# Questions for a minibinder at the edge of a sheet

One arginine on the target meets two glutamates and a methionine from the starting binder, combining charge pairing and packing in a single side chain. It belongs to a class I adenylate-forming enzyme family protein from Microbacteriaceae.

Target sequence: MTTYGASETSGGCVYDGVPFDTVHAEVLDGELQLTGPMLAEGYLGDDERTAAVFTERDGRRWYRTGDAATIEDGRVRVSGRLDDVVVSGGEKVPLGAVERVVRELPGQDGAVVTRRASGEWGEVPVVVTERAVPLEVVRARVGDALGRAARPAVVLVVDRMPMLPSGKPDRRAVRALADPDA

Starting minibinder, 73 residues: MAEIEFYEKKNGDIVVELKDGGIHIIVTFPGEDDEEIRLRHRAEALEMIQRARNLLGLNTPFKVKEKIEDDDE

Structure prediction before any mutation:
Amino acid sequence: MTTYGASETSGGCVYDGVPFDTVHAEVLDGELQLTGPMLAEGYLGDDERTAAVFTERDGRRWYRTGDAATIEDGRVRVSGRLDDVVVSGGEKVPLGAVERVVRELPGQDGAVVTRRASGEWGEVPVVVTERAVPLEVVRARVGDALGRAARPAVVLVVDRMPMLPSGKPDRRAVRALADPDA
Amino acid sequence: MAEIEFYEKKNGDIVVELKDGGIHIIVTFPGEDDEEIRLRHRAEALEMIQRARNLLGLNTPFKVKEKIEDDDE
């Protein structure tokens, strides 16, 4: 069984792509949005972030997940982070695709791909993982699958991935490890 | 005492490792011919290690050690 949820939804609210009875899912401009009684009230002490992430639409309060998804026959299929497309060397690189490729490597099913600023040329992919893997192996595999511009510029190995209480990677904390501008 | 080690792999990649009381953090950057870029990557690796130390609550002093390995171990 696959579960989709977040701290903002108080844990799992979509099971095997199907929302709970009181949960509604929509895709708006490619972004998965969720509404239901499970939503957090916001981020304590951060009204701007709260207003950006929790919006009101059609008399309901919606959580903007930031994930790219489609809905077919009542099933939600998440394809990656919507806002995780970076411009690296002048090319658009979808970090979700890079992450999926990296996770195919032996021992890397828990790897997270994030971004960091790279001088005046934009942003570059960064692999954060709990299992050591040589950068050249990662770059070869990603380069073969997605092209040279998609190749990660850094592998960061940590003993313990930052995690949300839900058991999912804390992607804000992961980005903060890699990106001085985060 | 935390220990930060800098070394270069045979393929030119620059590796910076933190070993701090059972915590191990490794940052790897691709090799570069330009010395200014290599120095920048070393500084960026230290920055990333410090951010990871802060996230993990590690505030011990550290010392730096240069170049002890040159293969893929």

Every structure and binding effect here is computed rather than measured. All mutations are in the binder, and all residues numbered above 100 are the target's.

The binder's third strand pairs with the target backbone at Val155 and Val157. Its helix lies against Arg116 and a largely nonpolar patch that includes Pro162 and Leu177. This design is our first incumbent, the running best from which each mutant is made and against which it is judged.

## Gln11, Lys51 and Asn55

Is a mutant with glutamine in place of Asn11, lysine in place of Arg51 and asparagine in place of Leu55 worth pursuing?

Prediction: No, it binds far worse. In the incumbent, loop residue Asn11 hydrogen-bonds to Glu136. On the helix, Arg51 bonds to the backbone of Ala176 and Asp179, while Leu55 rests against Pro162 and Leu177. The mutant cannot be placed reliably, so we cannot tell which change matters.

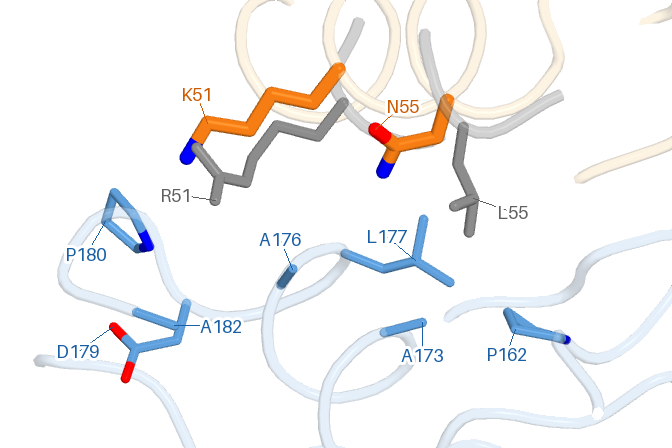
Lys51 and Asn55 overlaid on the incumbent's pose near Pro162 and Leu177, with old side chains gray, new ones orange and target residues blue. Throughout, dashed lines are the polar contacts of just the one model drawn; the text counts only contacts that most of the models share.

## Glu11 and Leu51

Is glutamate in place of Asn11, with leucine in place of Arg51, an upgrade?

Prediction: No, a steep downgrade. No dependable complex emerges. Leucine cannot supply arginine's side-chain hydrogen bonds, and Glu11 might repel Glu136.

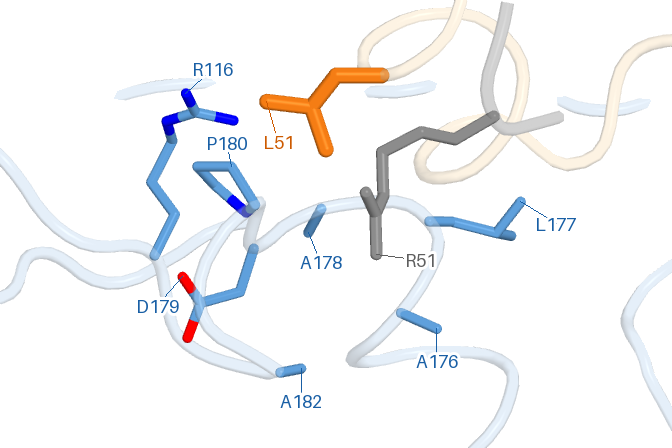
Leu51 overlaid on the incumbent's pose near Ala176 and Asp179.

## Lys24 and Leu26

Does binding survive lysine in place of His24 and leucine in place of Ile26 intact?

Prediction: Yes, and it improves, making this the incumbent. On the third strand, Leu26 preserves the backbone bond and packing with Val157. Lys24 adds a backbone-to-backbone hydrogen bond with Asp159, which Ile23 now also contacts. Better strand pairing may explain the gain.

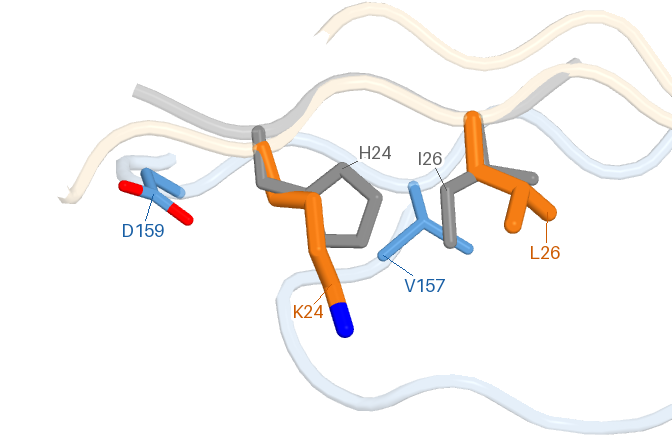
Lys24 and Leu26 beside Val157 and Asp159.

## Arg24 and Trp44

How does binding fare with arginine in place of Lys24 and tryptophan in place of Glu44?

Prediction: It is impaired. Arg24 loses the added backbone bond to Asp159. On the helix, Trp44 lies against Arg116, Ser118 and Val154 but forfeits glutamate's salt bridge to Arg116. Broader packing apparently fails to repay these losses.

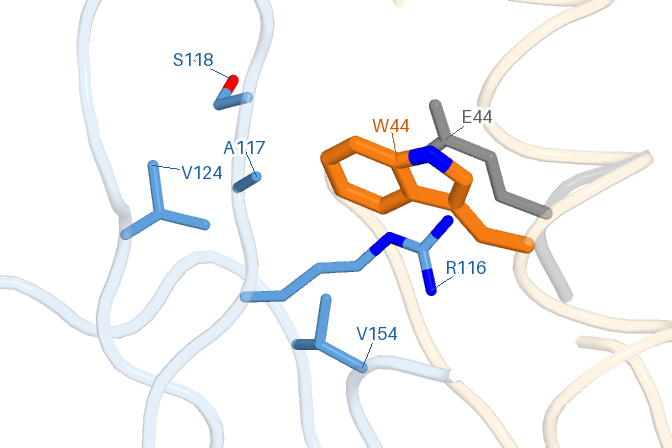
Trp44 with Arg116, Ser118 and Val154.

## Glu13 and Val52

Does glutamate in place of Asp13, with valine in place of Ala52, damage binding?

Prediction: It does, severely. Asp13, on the second strand, only grazes Leu135 and Glu136, as helical Ala52 does Val158 and Leu177. Lacking a trustworthy mutant structure, we can only suspect charge repulsion or crowding.

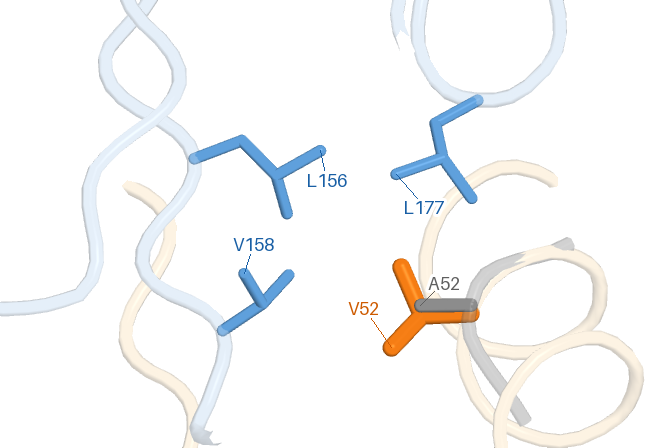
Val52 overlaid on the incumbent's pose near Val158 and Leu177.

## Tyr9 and Phe30

Does tyrosine in place of Lys9, with phenylalanine in place of Pro30, raise binding?

Prediction: No, it lowers it sharply. Lys9, on the first strand, brushes Pro134, and loop residue Pro30 sits against Leu135. The aromatic rings may not fit, though the mutant's placement is too uncertain to say.

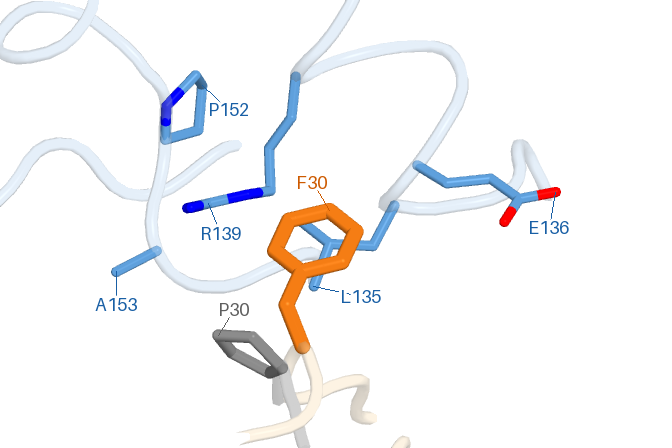
Phe30 overlaid on the incumbent's pose near Leu135 and Arg139.

## Phe27 and Tyr44

Is phenylalanine in place of Val27, with tyrosine in place of Glu44, worth pursuing?

Prediction: No, the mutant binds far worse. It finds no convincing position. Val27 lightly touches the target strand from Val154 to Leu156, where a ring might disturb pairing, and tyrosine lacks the charge that Glu44 offers Arg116.

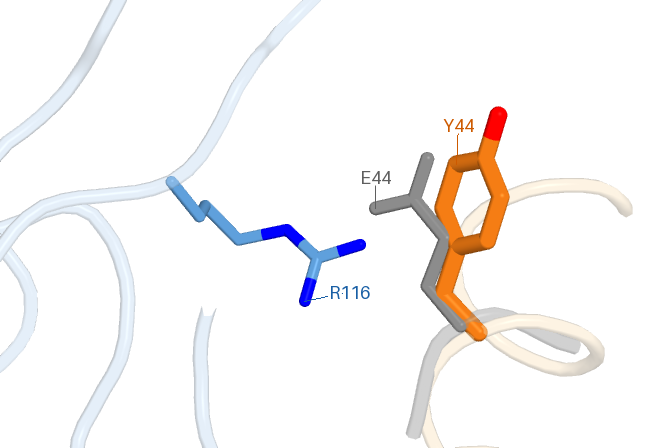
Tyr44 overlaid on the incumbent's pose beside Arg116.

## Thr47, Gln52 and His56

Are threonine in place of Glu47, glutamine in place of Ala52 and histidine in place of Leu56 an upgrade?

Prediction: No, a large downgrade. These helix mutations remove a salt-bridge partner of Arg116, add bulk near Val158 and Leu177, and replace a leucine that skims Arg160. Any could contribute, and the resulting geometry is unresolved.

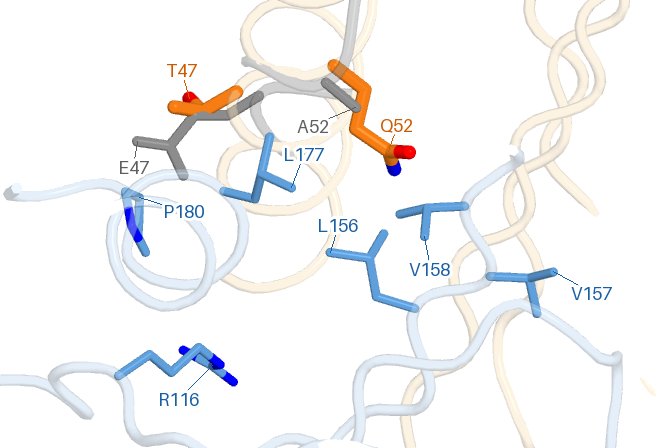
Gln52 and Thr47 with Arg116, Val158 and Leu177.

## Thr26 and Ala30

Does binding survive threonine in place of Leu26 and alanine in place of Pro30?

Prediction: Yes, and it improves greatly, so both mutations carry forward. Thr26 keeps the backbone bond to Val157 while giving up packing there. Ala30 trades contact with Leu135 for Arg139 and Ala153, and forms a backbone-to-backbone hydrogen bond with Ala153. Arg51 also gains a bond to the backbone of Leu177.

Unlike proline, alanine has a backbone NH to donate, which may extend the pairing, and threonine generally suits strands. Neither mutation is tested alone.

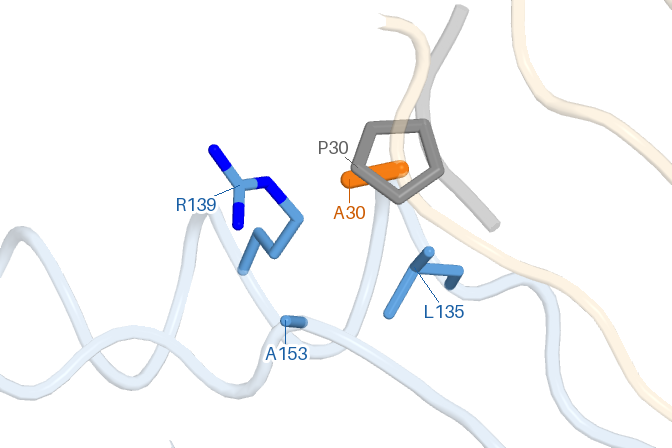
Ala30 with Leu135, Arg139 and Ala153.

## Met53 and Tyr55

What becomes of binding with methionine in place of Arg53 and tyrosine in place of Leu55?

Prediction: It is essentially unchanged, and the incumbent stays. Helix position 53 has no consistent target contact either way. Tyr55 retains leucine's packing against Pro162, but not against Leu177.

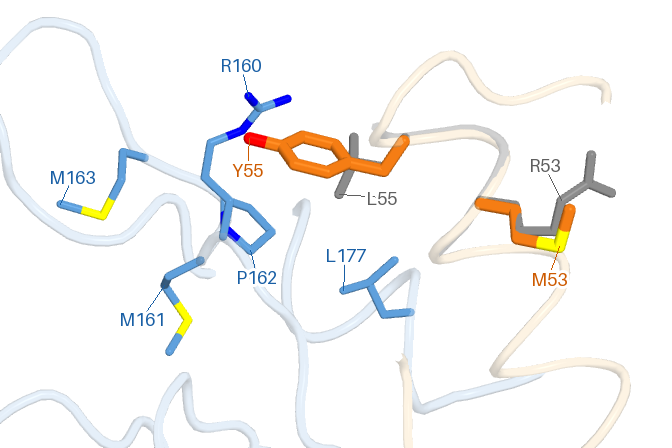
The Tyr55 and Met53 mutations, with Pro162 and Leu177.

## Thr25, Tyr32 and Lys55

Do threonine in place of Ile25, tyrosine in place of Glu32 and lysine in place of Leu55 damage binding?

Prediction: They do; binding suffers. Strand position 25 remains a marginal contact. Loop residue Tyr32 turns a faint touch on Trp121 into packing and a hydrogen bond, and Thr26 gains packing against Val157. However, Lys55 scarcely reaches Pro162 and Leu177, and Lys24 loses its bond to Asp159. The losses seem to outweigh the gains.

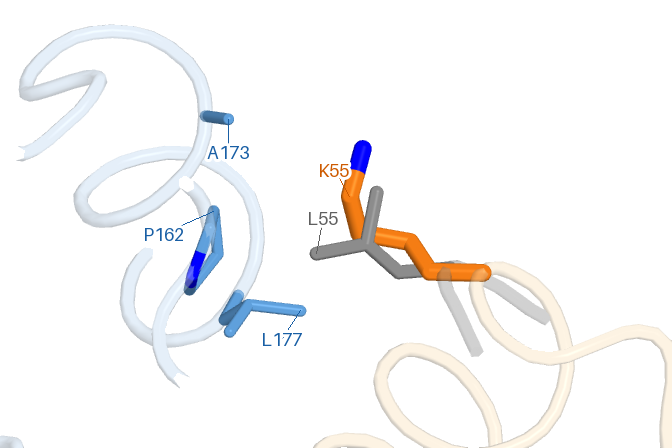
Lys55 near Pro162, Ala173 and Leu177.

## Gln44, Asp48 and Pro51

Do glutamine in place of Glu44, aspartate in place of Met48 and proline in place of Arg51 raise binding?

Prediction: No, it falls steeply. No credible arrangement is found. The charge facing Arg116 and the arginine bonding to Ala176 and Leu177 are gone, and an acid replaces methionine against nonpolar Val154 and Ala178. Proline may also break the helix.

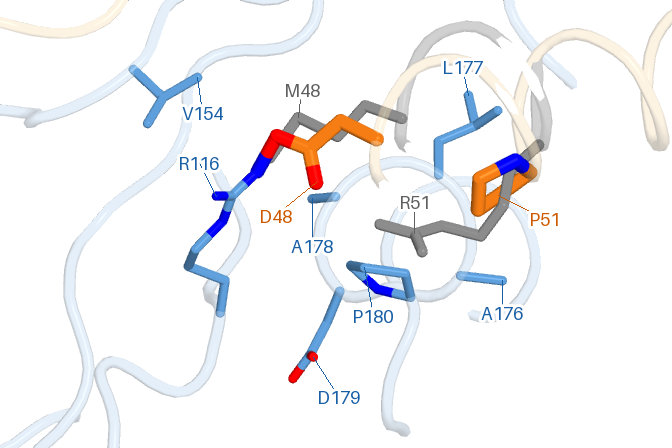
Pro51 and Asp48 with Val154, Leu177 and Ala178.

## Lys27 and Tyr51

Is lysine in place of Val27, with tyrosine in place of Arg51, worth pursuing?

Prediction: No, binding is far weaker. The complex is poorly defined. Lysine may bring charge too near Val154 and Leu156, and tyrosine is unlikely to reproduce arginine's bonds to the target backbone.

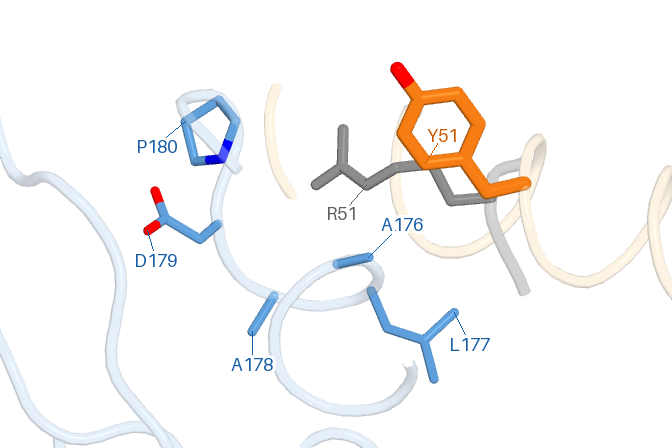
Tyr51 overlaid on the incumbent's pose near Ala176 and Leu177.

## Ala24 and Glu30

Is alanine in place of Lys24, with glutamate in place of Ala30, an upgrade?

Prediction: No, a major downgrade. Yet Ala24 still bonds to Asp159, now backbone to backbone, and Glu30 keeps alanine's contacts while adding a salt bridge to Arg139. The contacts do not explain this result.

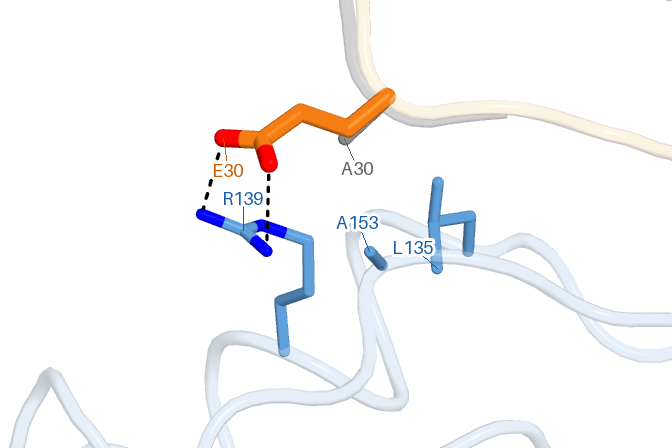
Glu30 with Leu135, Arg139 and Ala153.

## Asn40 and Gly52

Does binding survive asparagine in place of Arg40 and glycine in place of Ala52?

Prediction: Yes, about intact, and the incumbent remains. The helix loses Arg40's salt bridge to Glu120 and Ala52's glancing contact with Val158, suggesting that both are dispensable.

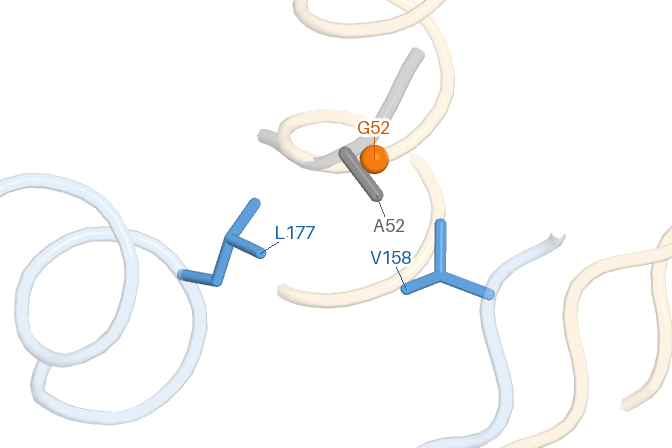
Gly52 near Val158 and Leu177.

## Val2, Tyr55 and Asn72

How does binding respond to valine in place of Ala2, tyrosine in place of Leu55 and asparagine in place of Asp72?

Prediction: It improves, and all three join the incumbent. Positions 2 and 72, near the chain ends, make no lasting target contact before or after. Tyr55 covers Pro162 and Leu177, as leucine does. The earlier Tyr55 mutant is neutral, so tyrosine cannot simply take the credit, and the cause remains unclear.

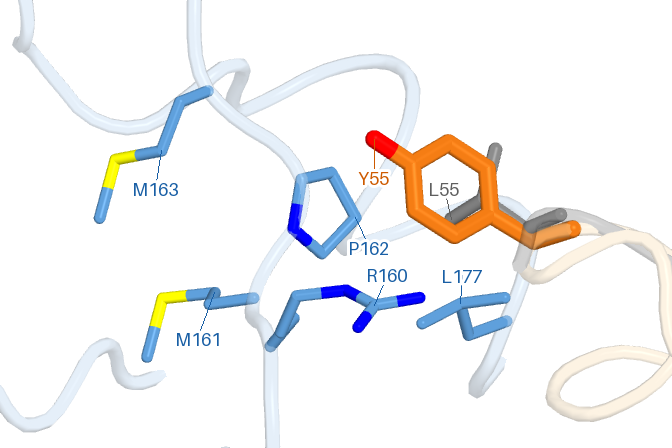
Tyr55 with Pro162 and Leu177.

## Glu19 and Tyr62

Does glutamate in place of Lys19, with tyrosine in place of Phe62, damage binding?

Prediction: It doesn't; binding is stable, and we keep the incumbent. These positions, on the second and fourth strands, do not steadily engage the target in either design.

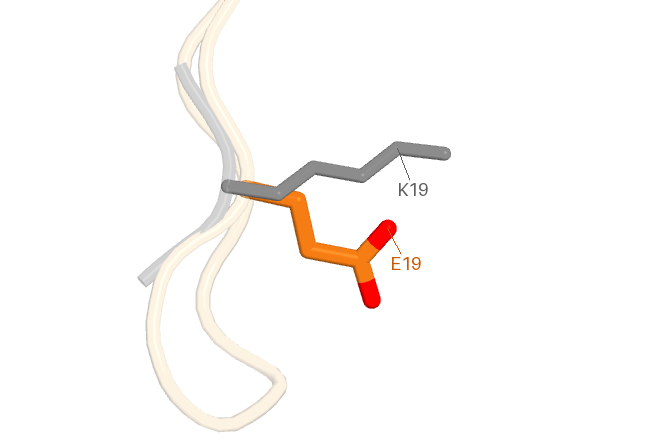
Glu19, with no target residue close enough to draw.

## Val26, Gln48 and Ile51

Do valine in place of Thr26, glutamine in place of Met48 and isoleucine in place of Arg51 raise binding?

Prediction: No, they lower it greatly. Val26 preserves the backbone bond to Val157. Gln48 leaves Val154 and hydrogen-bonds to Arg116 and the backbone of Leu177 and Ala178. Ile51 lies against Leu177, Asp179 and Pro180 without arginine's hydrogen bonds. The Arg116 salt bridge passes from Glu44 to Glu47, and Tyr55 swaps Pro162 for Ala173, suggesting a less favorably seated helix.

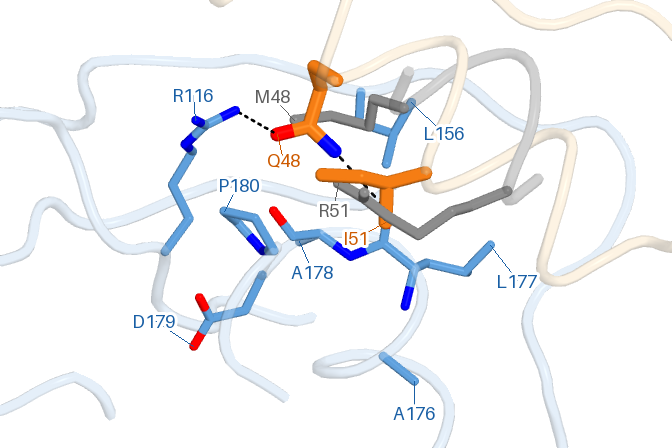
Ile51 and Gln48 with Arg116, Leu177 and Ala178.

## What does this target want?

The best design, predicted to bind far better than the start, carries Val2, Lys24, Thr26, Ala30, Tyr55 and Asn72.

Final sequence: MVEIEFYEKKNGDIVVELKDGGIKITVTFAGEDDEEIRLRHRAEALEMIQRARNYLGLNTPFKVKEKIEDDNE

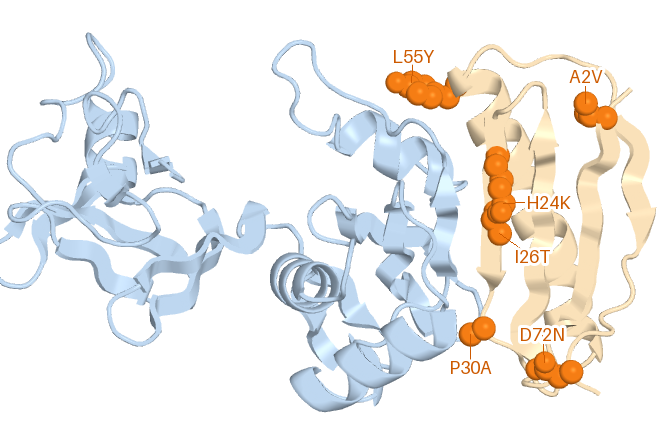
The final complex, with the target pale blue, the binder pale orange and side chains that differ from the start as orange spheres.

The predictions favor a long run of backbone hydrogen bonds, from binder Lys24, Thr26, Thr28 and Ala30 to target Asp159, Val157, Val155 and Ala153. The largest predicted gain combines strand-friendly threonine at 26 with small alanine at 30.

On the helix, they favor an acid at 44 facing Arg116, nonpolar methionine at 48 against Val154 and Ala178, arginine at 51 bonding to the backbone of Ala176 and Leu177, and leucine or tyrosine at 55 over Pro162 and Leu177.

They discourage replacing Glu44 or Arg51, enlarging positions 27, 30 or 52, and putting strongly polar side chains at 48 or 55. Each caution rests on combined mutations, so individual blame remains an inference.